Biochemist: Which surface does the binder cover on this bacterial glutaredoxin domain-containing protein? Here are the two chains.

The target: MEIVSYGNASKEKLDQEEVERLLVQVKKVKVAKGKKILTFDNLRNEHKQILDSILGRSGTLRSPTLQIGDQLIVGYNEELYQNLQQ

The starting minibinder, 63 residues long: SRQIFYVFVPEGSEYAREIRPAMAQMPEGADFEVAFDGKLPPPDEEFRQIMDALRHIRDYLNQ

This is the structural model for those sequences.
Amino acid sequence: MEIVSYGNASKEKLDQEEVERLLVQVKKVKVAKGKKILTFDNLRNEHKQILDSILGRSGTLRSPTLQIGDQLIVGYNEELYQNLQQ
Amino acid sequence: SRQIFYVFVPEGSEYAREIRPAMAQMPEGADFEVAFDGKLPPPDEEFRQIMDALRHIRDYLNQ
């Protein structure tokens, strides 16, 4: 999943299967929802809520998304990104 | 541990042209990748968010 590949819009987006594999690699998910931040620490118990929060209408991963350490940061707001240093 | 930033911008677009130099400003030896996925240019607001995110990532990696 490293890739710096350039893609076609619909075929290069990360679908649910690819996102599921990403979720196995992390322990926490934070999601921007407007100016609010949703934090999910129990990925097994919160699986459906996480998918509903990070996939767009087409069932593909929202942009931008940052995988850092054991965390997945989905979407953007300034507070979320200012707190990467925590 | 690896950092991976997922964005949806077309190859060769002016958006990719700005993202690549921002990547070059990351600290040497940082385990950081940007995955491009997209054929159409993002809305201006999404592009602005992507560039703001990259700036924060750079600042984080530099401490």
């Amino acid at each position: 999943m490293e890739i710096v590949s350039y893609g076609n819009a619909s075929k290069e987006k990360l679908d649910q299967e690819e996102v599921e594999r990403l979720l196995v690699q992390v322990k926490k998910v934070k999601v921007a929802k407007g100016k609010k931040i949703l934090t999910f620490d129990n990925l097994r118990n919160e699986h459906k809520q996480i998918l509903d929060s990070i996939l767009g209408r087409s069932g593909t991963l929202r942009s931008p998304t940052l995988q850092i350490g054991d965390q997945l940061i989905v979407g953007y707001n300034e507070e979320l990104y200012q707190n990467l240093q925590q | 541990s690896r950092q991976i930033f997922y964005v949806f911008v077309p190859e060769g677009s002016e958006y990719a042209r700005e993202i690549r130099p921002a990547m070059a400003q990351m600290p040497e030896g940082a385990d950081f990748e940007v995955a491009f996925d997209g054929k159409l240019p993002p809305p201006d607001e999404e592009f602005r968010q992507i560039m703001d995110a990259l700036r924060h990532i750079r600042d984080y990696l530099n401490q």

Structural biologist: It covers a target strand running from Thr65 to Ile68, and the surface on either side. The binder's first strand pairs with that strand through backbone hydrogen bonds. Its second helix lies across the target's Pro64, Tyr76, Tyr81 and Leu84, while its loops reach the target's Glu12 and Lys13. All structures and binding outcomes here are computed predictions, not measurements.

Biochemist: What happens with E11V, in a binder loop?

Structural biologist: The candidate ranks lower than the start. The binder's Glu11 has no lasting contact with the target, and with valine the complex cannot be modelled reliably, so the contacts don't explain the loss. Glutamate stays.

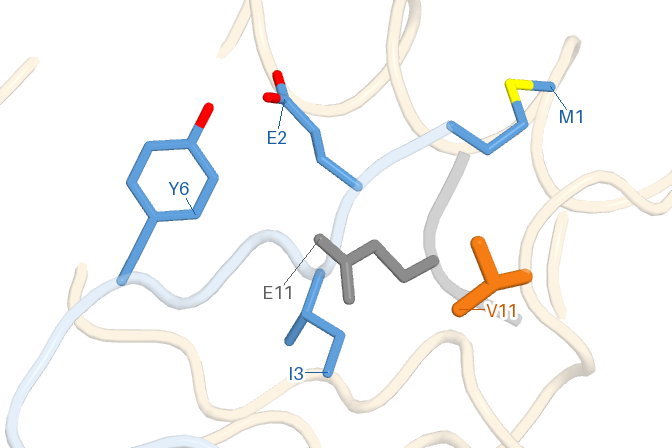
The E11V change, with the old side chain in gray, the new one in orange, and target residues Met1, Glu2, Ile3 and Tyr6 in blue. Here and below, any dashes link polar atoms that lie close in one sampled model; only those that persist from model to model count as bonds in the text.

Biochemist: And Y6V, in the binder's first strand?

Structural biologist: It is predicted to bind more weakly. The binder's Tyr6 rests against the target's Leu14, Leu22 and Thr65. Valine keeps the backbone hydrogen bond to Thr65 but loses that packing, and the binder shifts. Although valine suits strands, it is probably too short to reach the leucines.

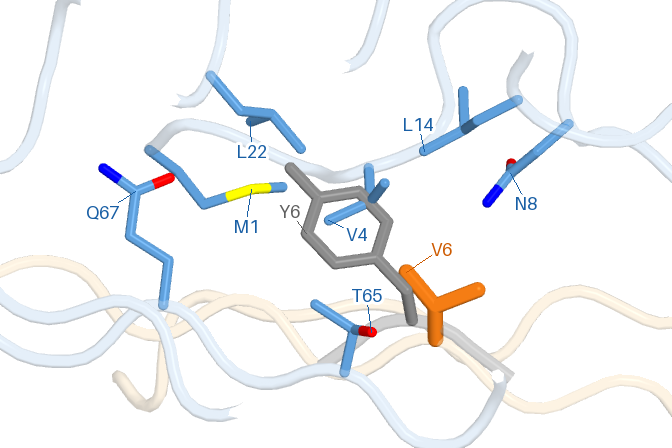
The Y6V change, with target residues including Leu14, Leu22, Thr65 and Gln67.

Biochemist: What about reversing a charge in the second strand, with E33K?

Structural biologist: Predicted affinity is about the same. The binder settles somewhat differently, but neither glutamate nor lysine engages the target consistently, which may be why the charge matters little. The change is not kept.

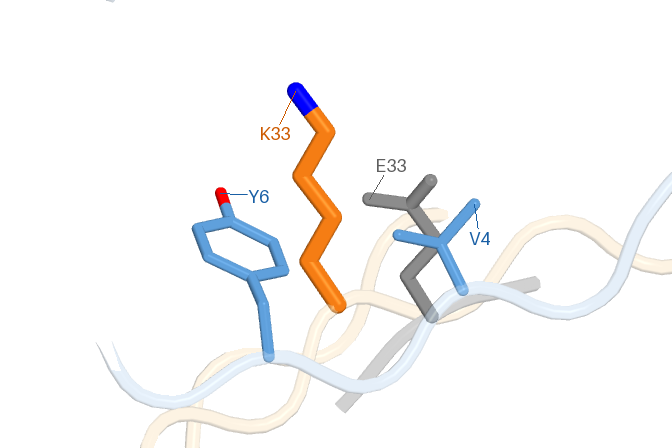
The E33K change, with the old binder laid onto the new pose and the target's Val4 and Tyr6 drawn.

Biochemist: How does H56R fare, in the second helix?

Structural biologist: It ranks far lower. The binder's His56 nestles against the target's Tyr76, Tyr81 and Gln82. The arginine candidate has no dependable placement, so I can only infer that a compact ring fits beside those tyrosines better than a long, charged chain.

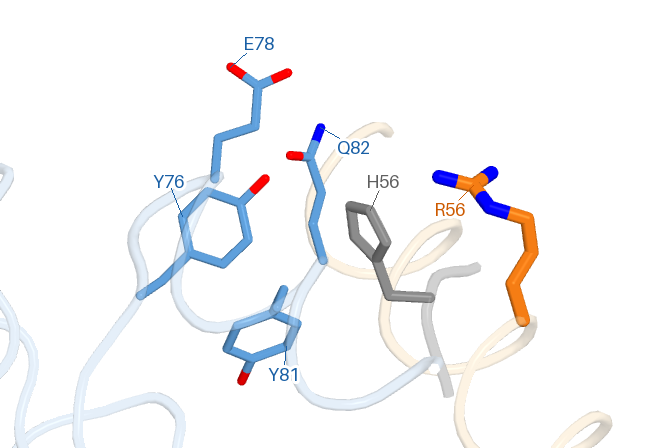
The H56R change, with the target's Tyr76, Glu78, Tyr81 and Gln82.

Biochemist: What does Q49L do, earlier in that helix?

Structural biologist: The predicted effect is strongly negative. The binder's Gln49 lies against the target's Tyr76, and with leucine the calculation finds no convincing arrangement. Leucine might seem a good neighbor for a ring, but its branched shape or lack of a polar tip may be unsuitable here.

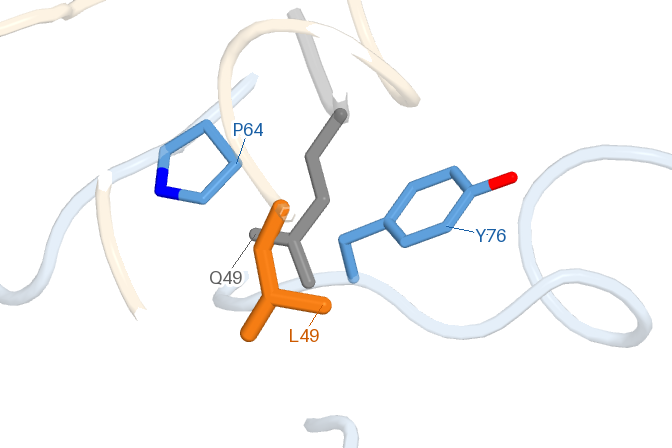
The Q49L change, with the target's Pro64 and Tyr76.

Biochemist: Back in the first strand, what comes of Y6R?

Structural biologist: Predicted affinity is lower. The modelled complex is too uncertain to say what arginine touches. Taken with valine, the result suggests that the target's Leu14 and Leu22 prefer a broad aromatic surface, which neither replacement offers.

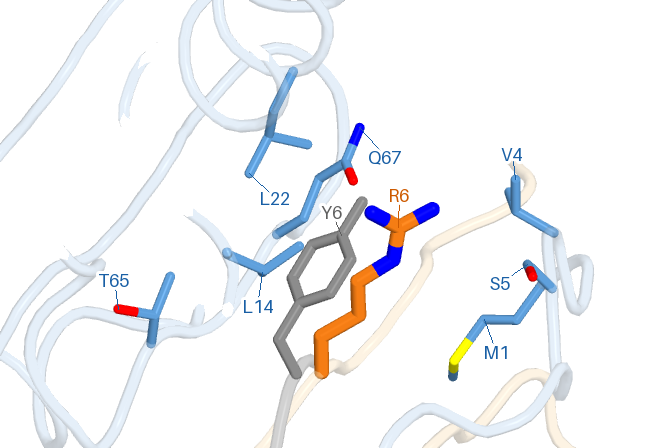
The Y6R change, with target residues including Leu14, Leu22 and Thr65.

Biochemist: How does I57L compare, in the second helix?

Structural biologist: It ranks about level with the start. The binder's Ile57 touches the target's Leu66 and Tyr81, while leucine retains only Leu66. Either hydrophobic isomer seems adequate, and isoleucine stays.

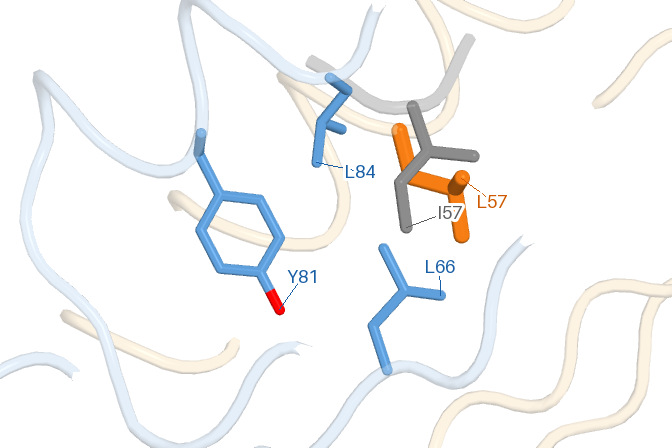
The I57L change, with the target's Leu66, Tyr81 and Leu84.

Biochemist: And A53F, a helical turn away?

Structural biologist: It is heavily disfavored by the calculation. The binder's Ala53 sits against the target's Tyr76 and Tyr81, and the phenylalanine candidate cannot be placed with confidence. Probably a methyl group fits there and a ring crowds the tyrosines. The start remains the best design so far.

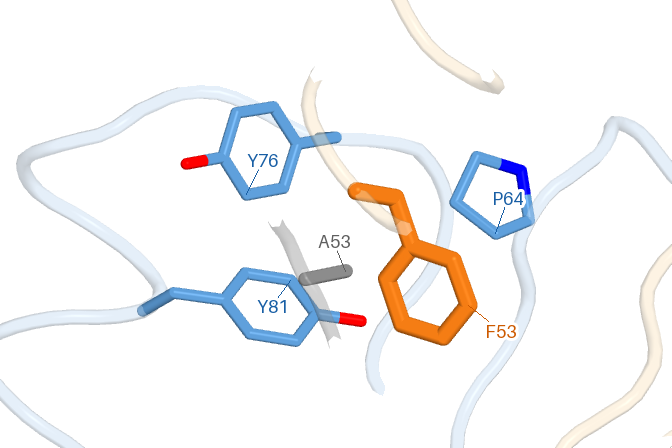
The A53F change, with the target's Pro64, Tyr76 and Tyr81.

Biochemist: What about F5L, in the first strand?

Structural biologist: It is predicted to bind much more tightly and becomes the best design so far. The binder's Phe5 touches the target's Pro64, Thr65 and Leu66, whereas leucine touches just Leu66. Elsewhere, the binder's Lys39 now meets the target's Glu12. The smaller side chain may let the surfaces seat more comfortably while preserving a hydrophobic contact. Touching more residues need not mean fitting better.

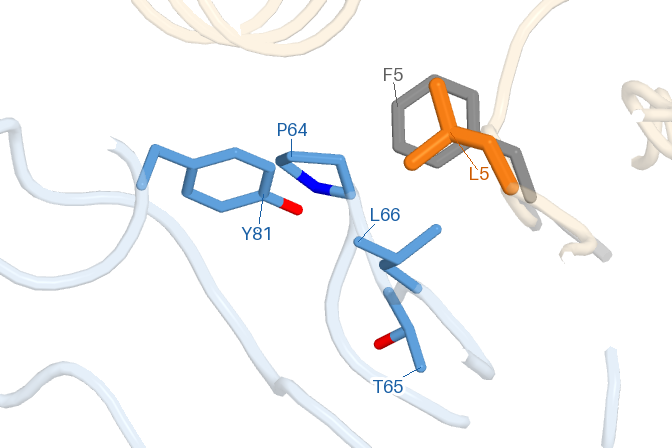
The F5L change, with the target's Pro64, Thr65, Leu66 and Tyr81.

Biochemist: With F5L in place, what does F8N do in the loop after that strand?

Structural biologist: Predicted affinity is much higher, and the change is carried forward. The binder's Phe8 leans on the target's Lys13 and Ser63, with its backbone hydrogen-bonded to Ser63. Asparagine keeps the Ser63 interactions and gives up Lys13. The binder's Tyr6 also loses its packing against the target's Leu14 and Thr65, and the binder's Asp37 loses a hydrogen bond to the backbone of the target's Lys13. These losses don't explain the gain, though a small polar residue may suit this largely polar spot better.

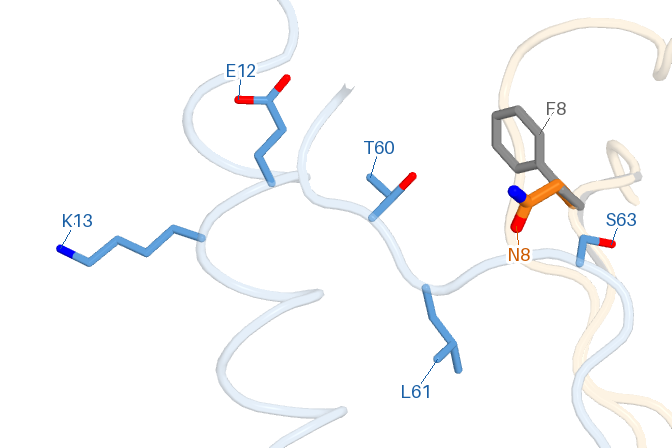
The F8N change, with the target's Glu12, Lys13, Thr60, Leu61 and Ser63.

Biochemist: What is the effect of adding E28K, another loop change?

Structural biologist: The predicted effect is neutral, so it is left out. Neither residue holds a contact with the target. The binder's Tyr6 regains the target's Leu14, and the binder's Asp37 hydrogen-bonds to that leucine's backbone, without apparent benefit.

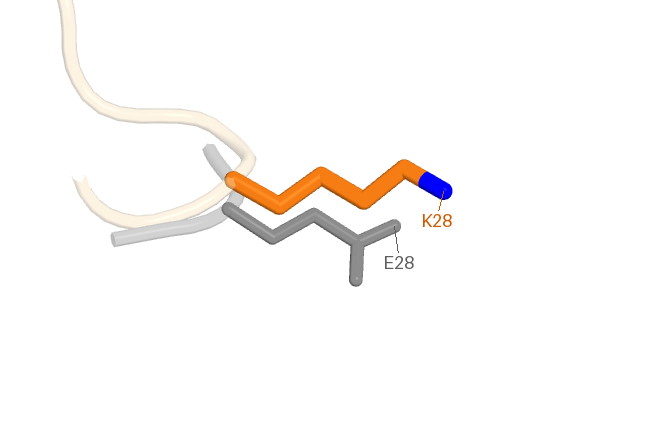
The E28K change, with no target residue near enough to be drawn.

Biochemist: And Y60I, near the end of the second helix?

Structural biologist: This candidate ranks lower than the best design so far. The binder's Tyr60 spans the target's Ile68, Leu84 and Gln85, but isoleucine reaches only Leu84. The longer aromatic side chain seems to bridge the target's strand and its terminal segment, and it stays.

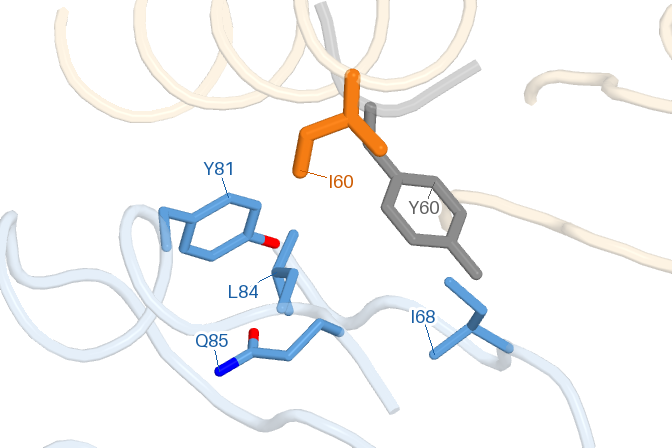
The Y60I change, with the target's Ile68, Tyr81, Leu84 and Gln85.

Biochemist: How does I50A do, in the same helix?

Structural biologist: It is predicted to bind far more weakly. The binder's Ile50 covers the target's Pro64, and alanine loses that contact. The binder shifts, so that its Asn8 no longer rests against the target's Ser63, although its Tyr6 picks up the target's Leu14 and Thr65, and its Asp37 the target's Lys13. Those gains don't compensate, suggesting that hydrophobic bulk over the proline anchors the helix.

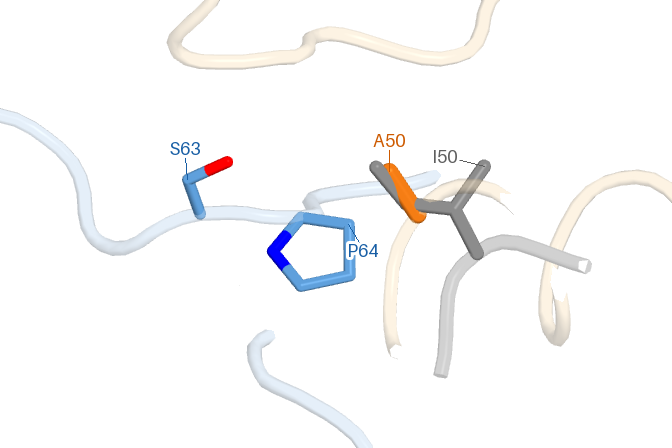
The I50A change, with the target's Ser63 and Pro64.

Biochemist: What about D37R, a charge reversal in a binder loop?

Structural biologist: It ranks higher and becomes the best design so far. The binder's Asp37 sits near the target's Asp15 and Glu18, all negatively charged. Arginine instead forms a salt bridge with Glu18 and lies along the target's Glu12 and Leu14. The binder's Gly38 gains a backbone hydrogen bond with the target's Lys11, and the binder's Tyr6 and Asn8 meet the target's Leu14 and Lys13, respectively. Replacing repulsion with attraction probably draws this region together.

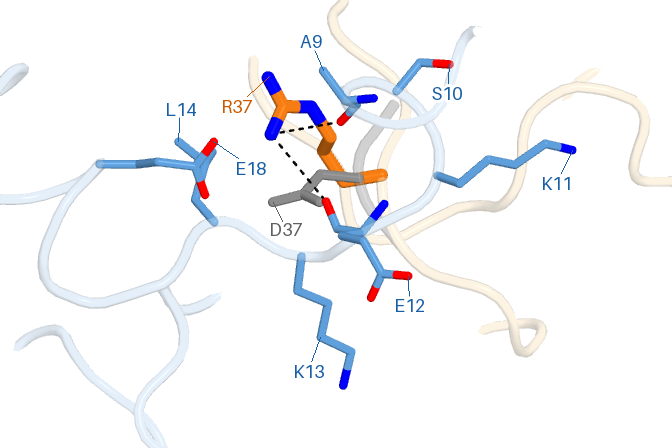
The D37R change, with target residues including Lys11, Glu12, Leu14 and Glu18.

Biochemist: On that design, what does K39N do in the same loop?

Structural biologist: Predicted affinity is essentially unchanged. The binder's Lys39 lies against the target's Glu12 and forms a salt bridge with it. Asparagine trades this for hydrogen bonds from its backbone to the target's Ser5 and Tyr6, and the binder's Pro10, Ser13 and Glu14 also engage that target tyrosine. The exchange may simply balance out. Lysine stays.

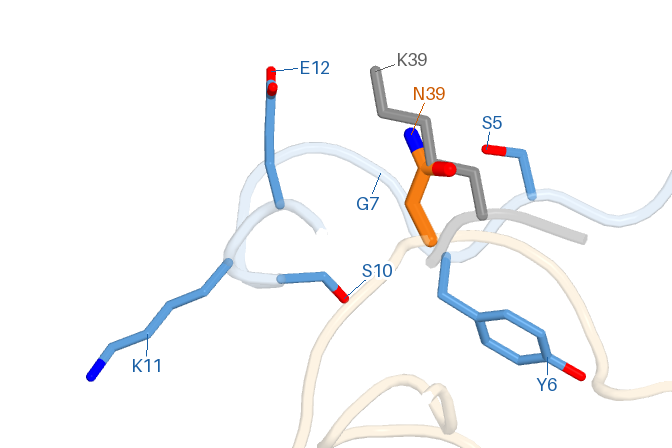
The K39N change, with target residues including Ser5, Tyr6 and Glu12.

Biochemist: And Q49K, in the second helix?

Structural biologist: It ranks about the same and is not kept. Lysine lies against the target's Tyr76 just as glutamine does. Since leucine fares so poorly, this position may need a flexible chain with a polar end, whether neutral or positive.

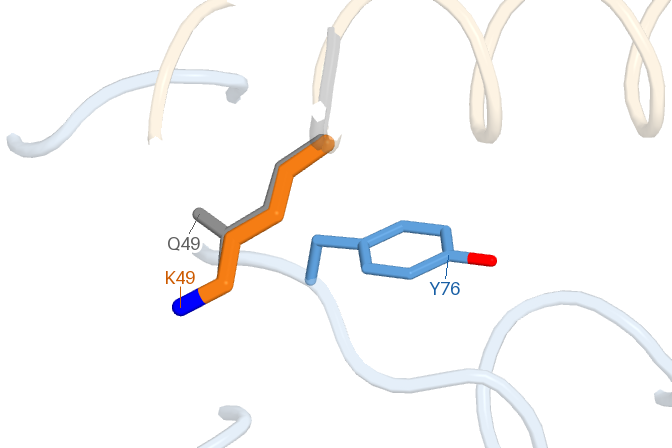
The Q49K change, with the target's Tyr76.

Biochemist: Which design comes out best overall?

Structural biologist: The one carrying F5L, F8N and D37R. It is predicted to bind far more tightly than the start, and its interface is modelled with confidence.

Its sequence: SRQILYVNVPEGSEYAREIRPAMAQMPEGADFEVAFRGKLPPPDEEFRQIMDALRHIRDYLNQ

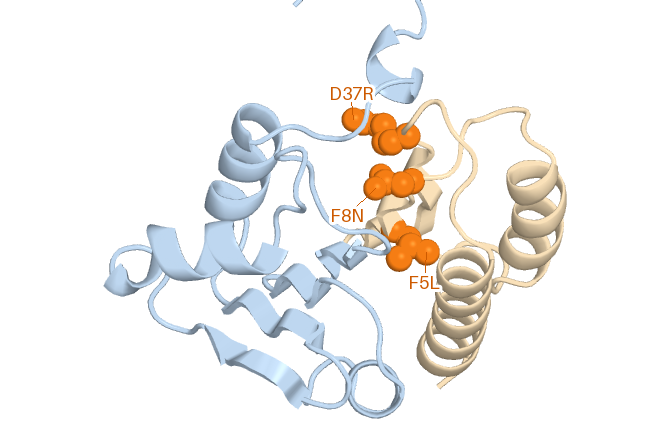
The whole final complex, with the target in pale blue, the binder in pale orange, and the side chains changed by F5L, F8N and D37R as orange spheres.

Biochemist: So what does this target want from a binder?

Structural biologist: The predictions favor a strand that pairs through the backbones of the binder's Ile4 and Tyr6 with the target's Gln67 and Thr65. On that strand they prefer leucine to phenylalanine at position 5, against the target's Leu66, and tyrosine to valine or arginine at 6, against the target's Leu14 and Leu22.

In the binder's loops, they favor a small polar asparagine at 8, which in the final model hydrogen-bonds with the target's Ser63 and Leu61 backbone. At 37 they favor arginine, avoiding an acidic side chain beside the target's Asp15 and Glu18.

Along the binder's second helix, they favor hydrophobic bulk at 50 over the target's Pro64, a small alanine at 53 and a compact histidine at 56 against the target's Tyr76 and Tyr81, and a far-reaching tyrosine at 60. Position 57 accepts isoleucine or leucine, and 49 glutamine or lysine. Charge reversals away from the interface, at 28 and 33, offer no predicted gain, yet valine at 11 is disfavored even though the original glutamate has no lasting contact. The largest predicted penalties all fall on the helix, so avoid leucine at 49, alanine at 50, phenylalanine at 53 and arginine at 56.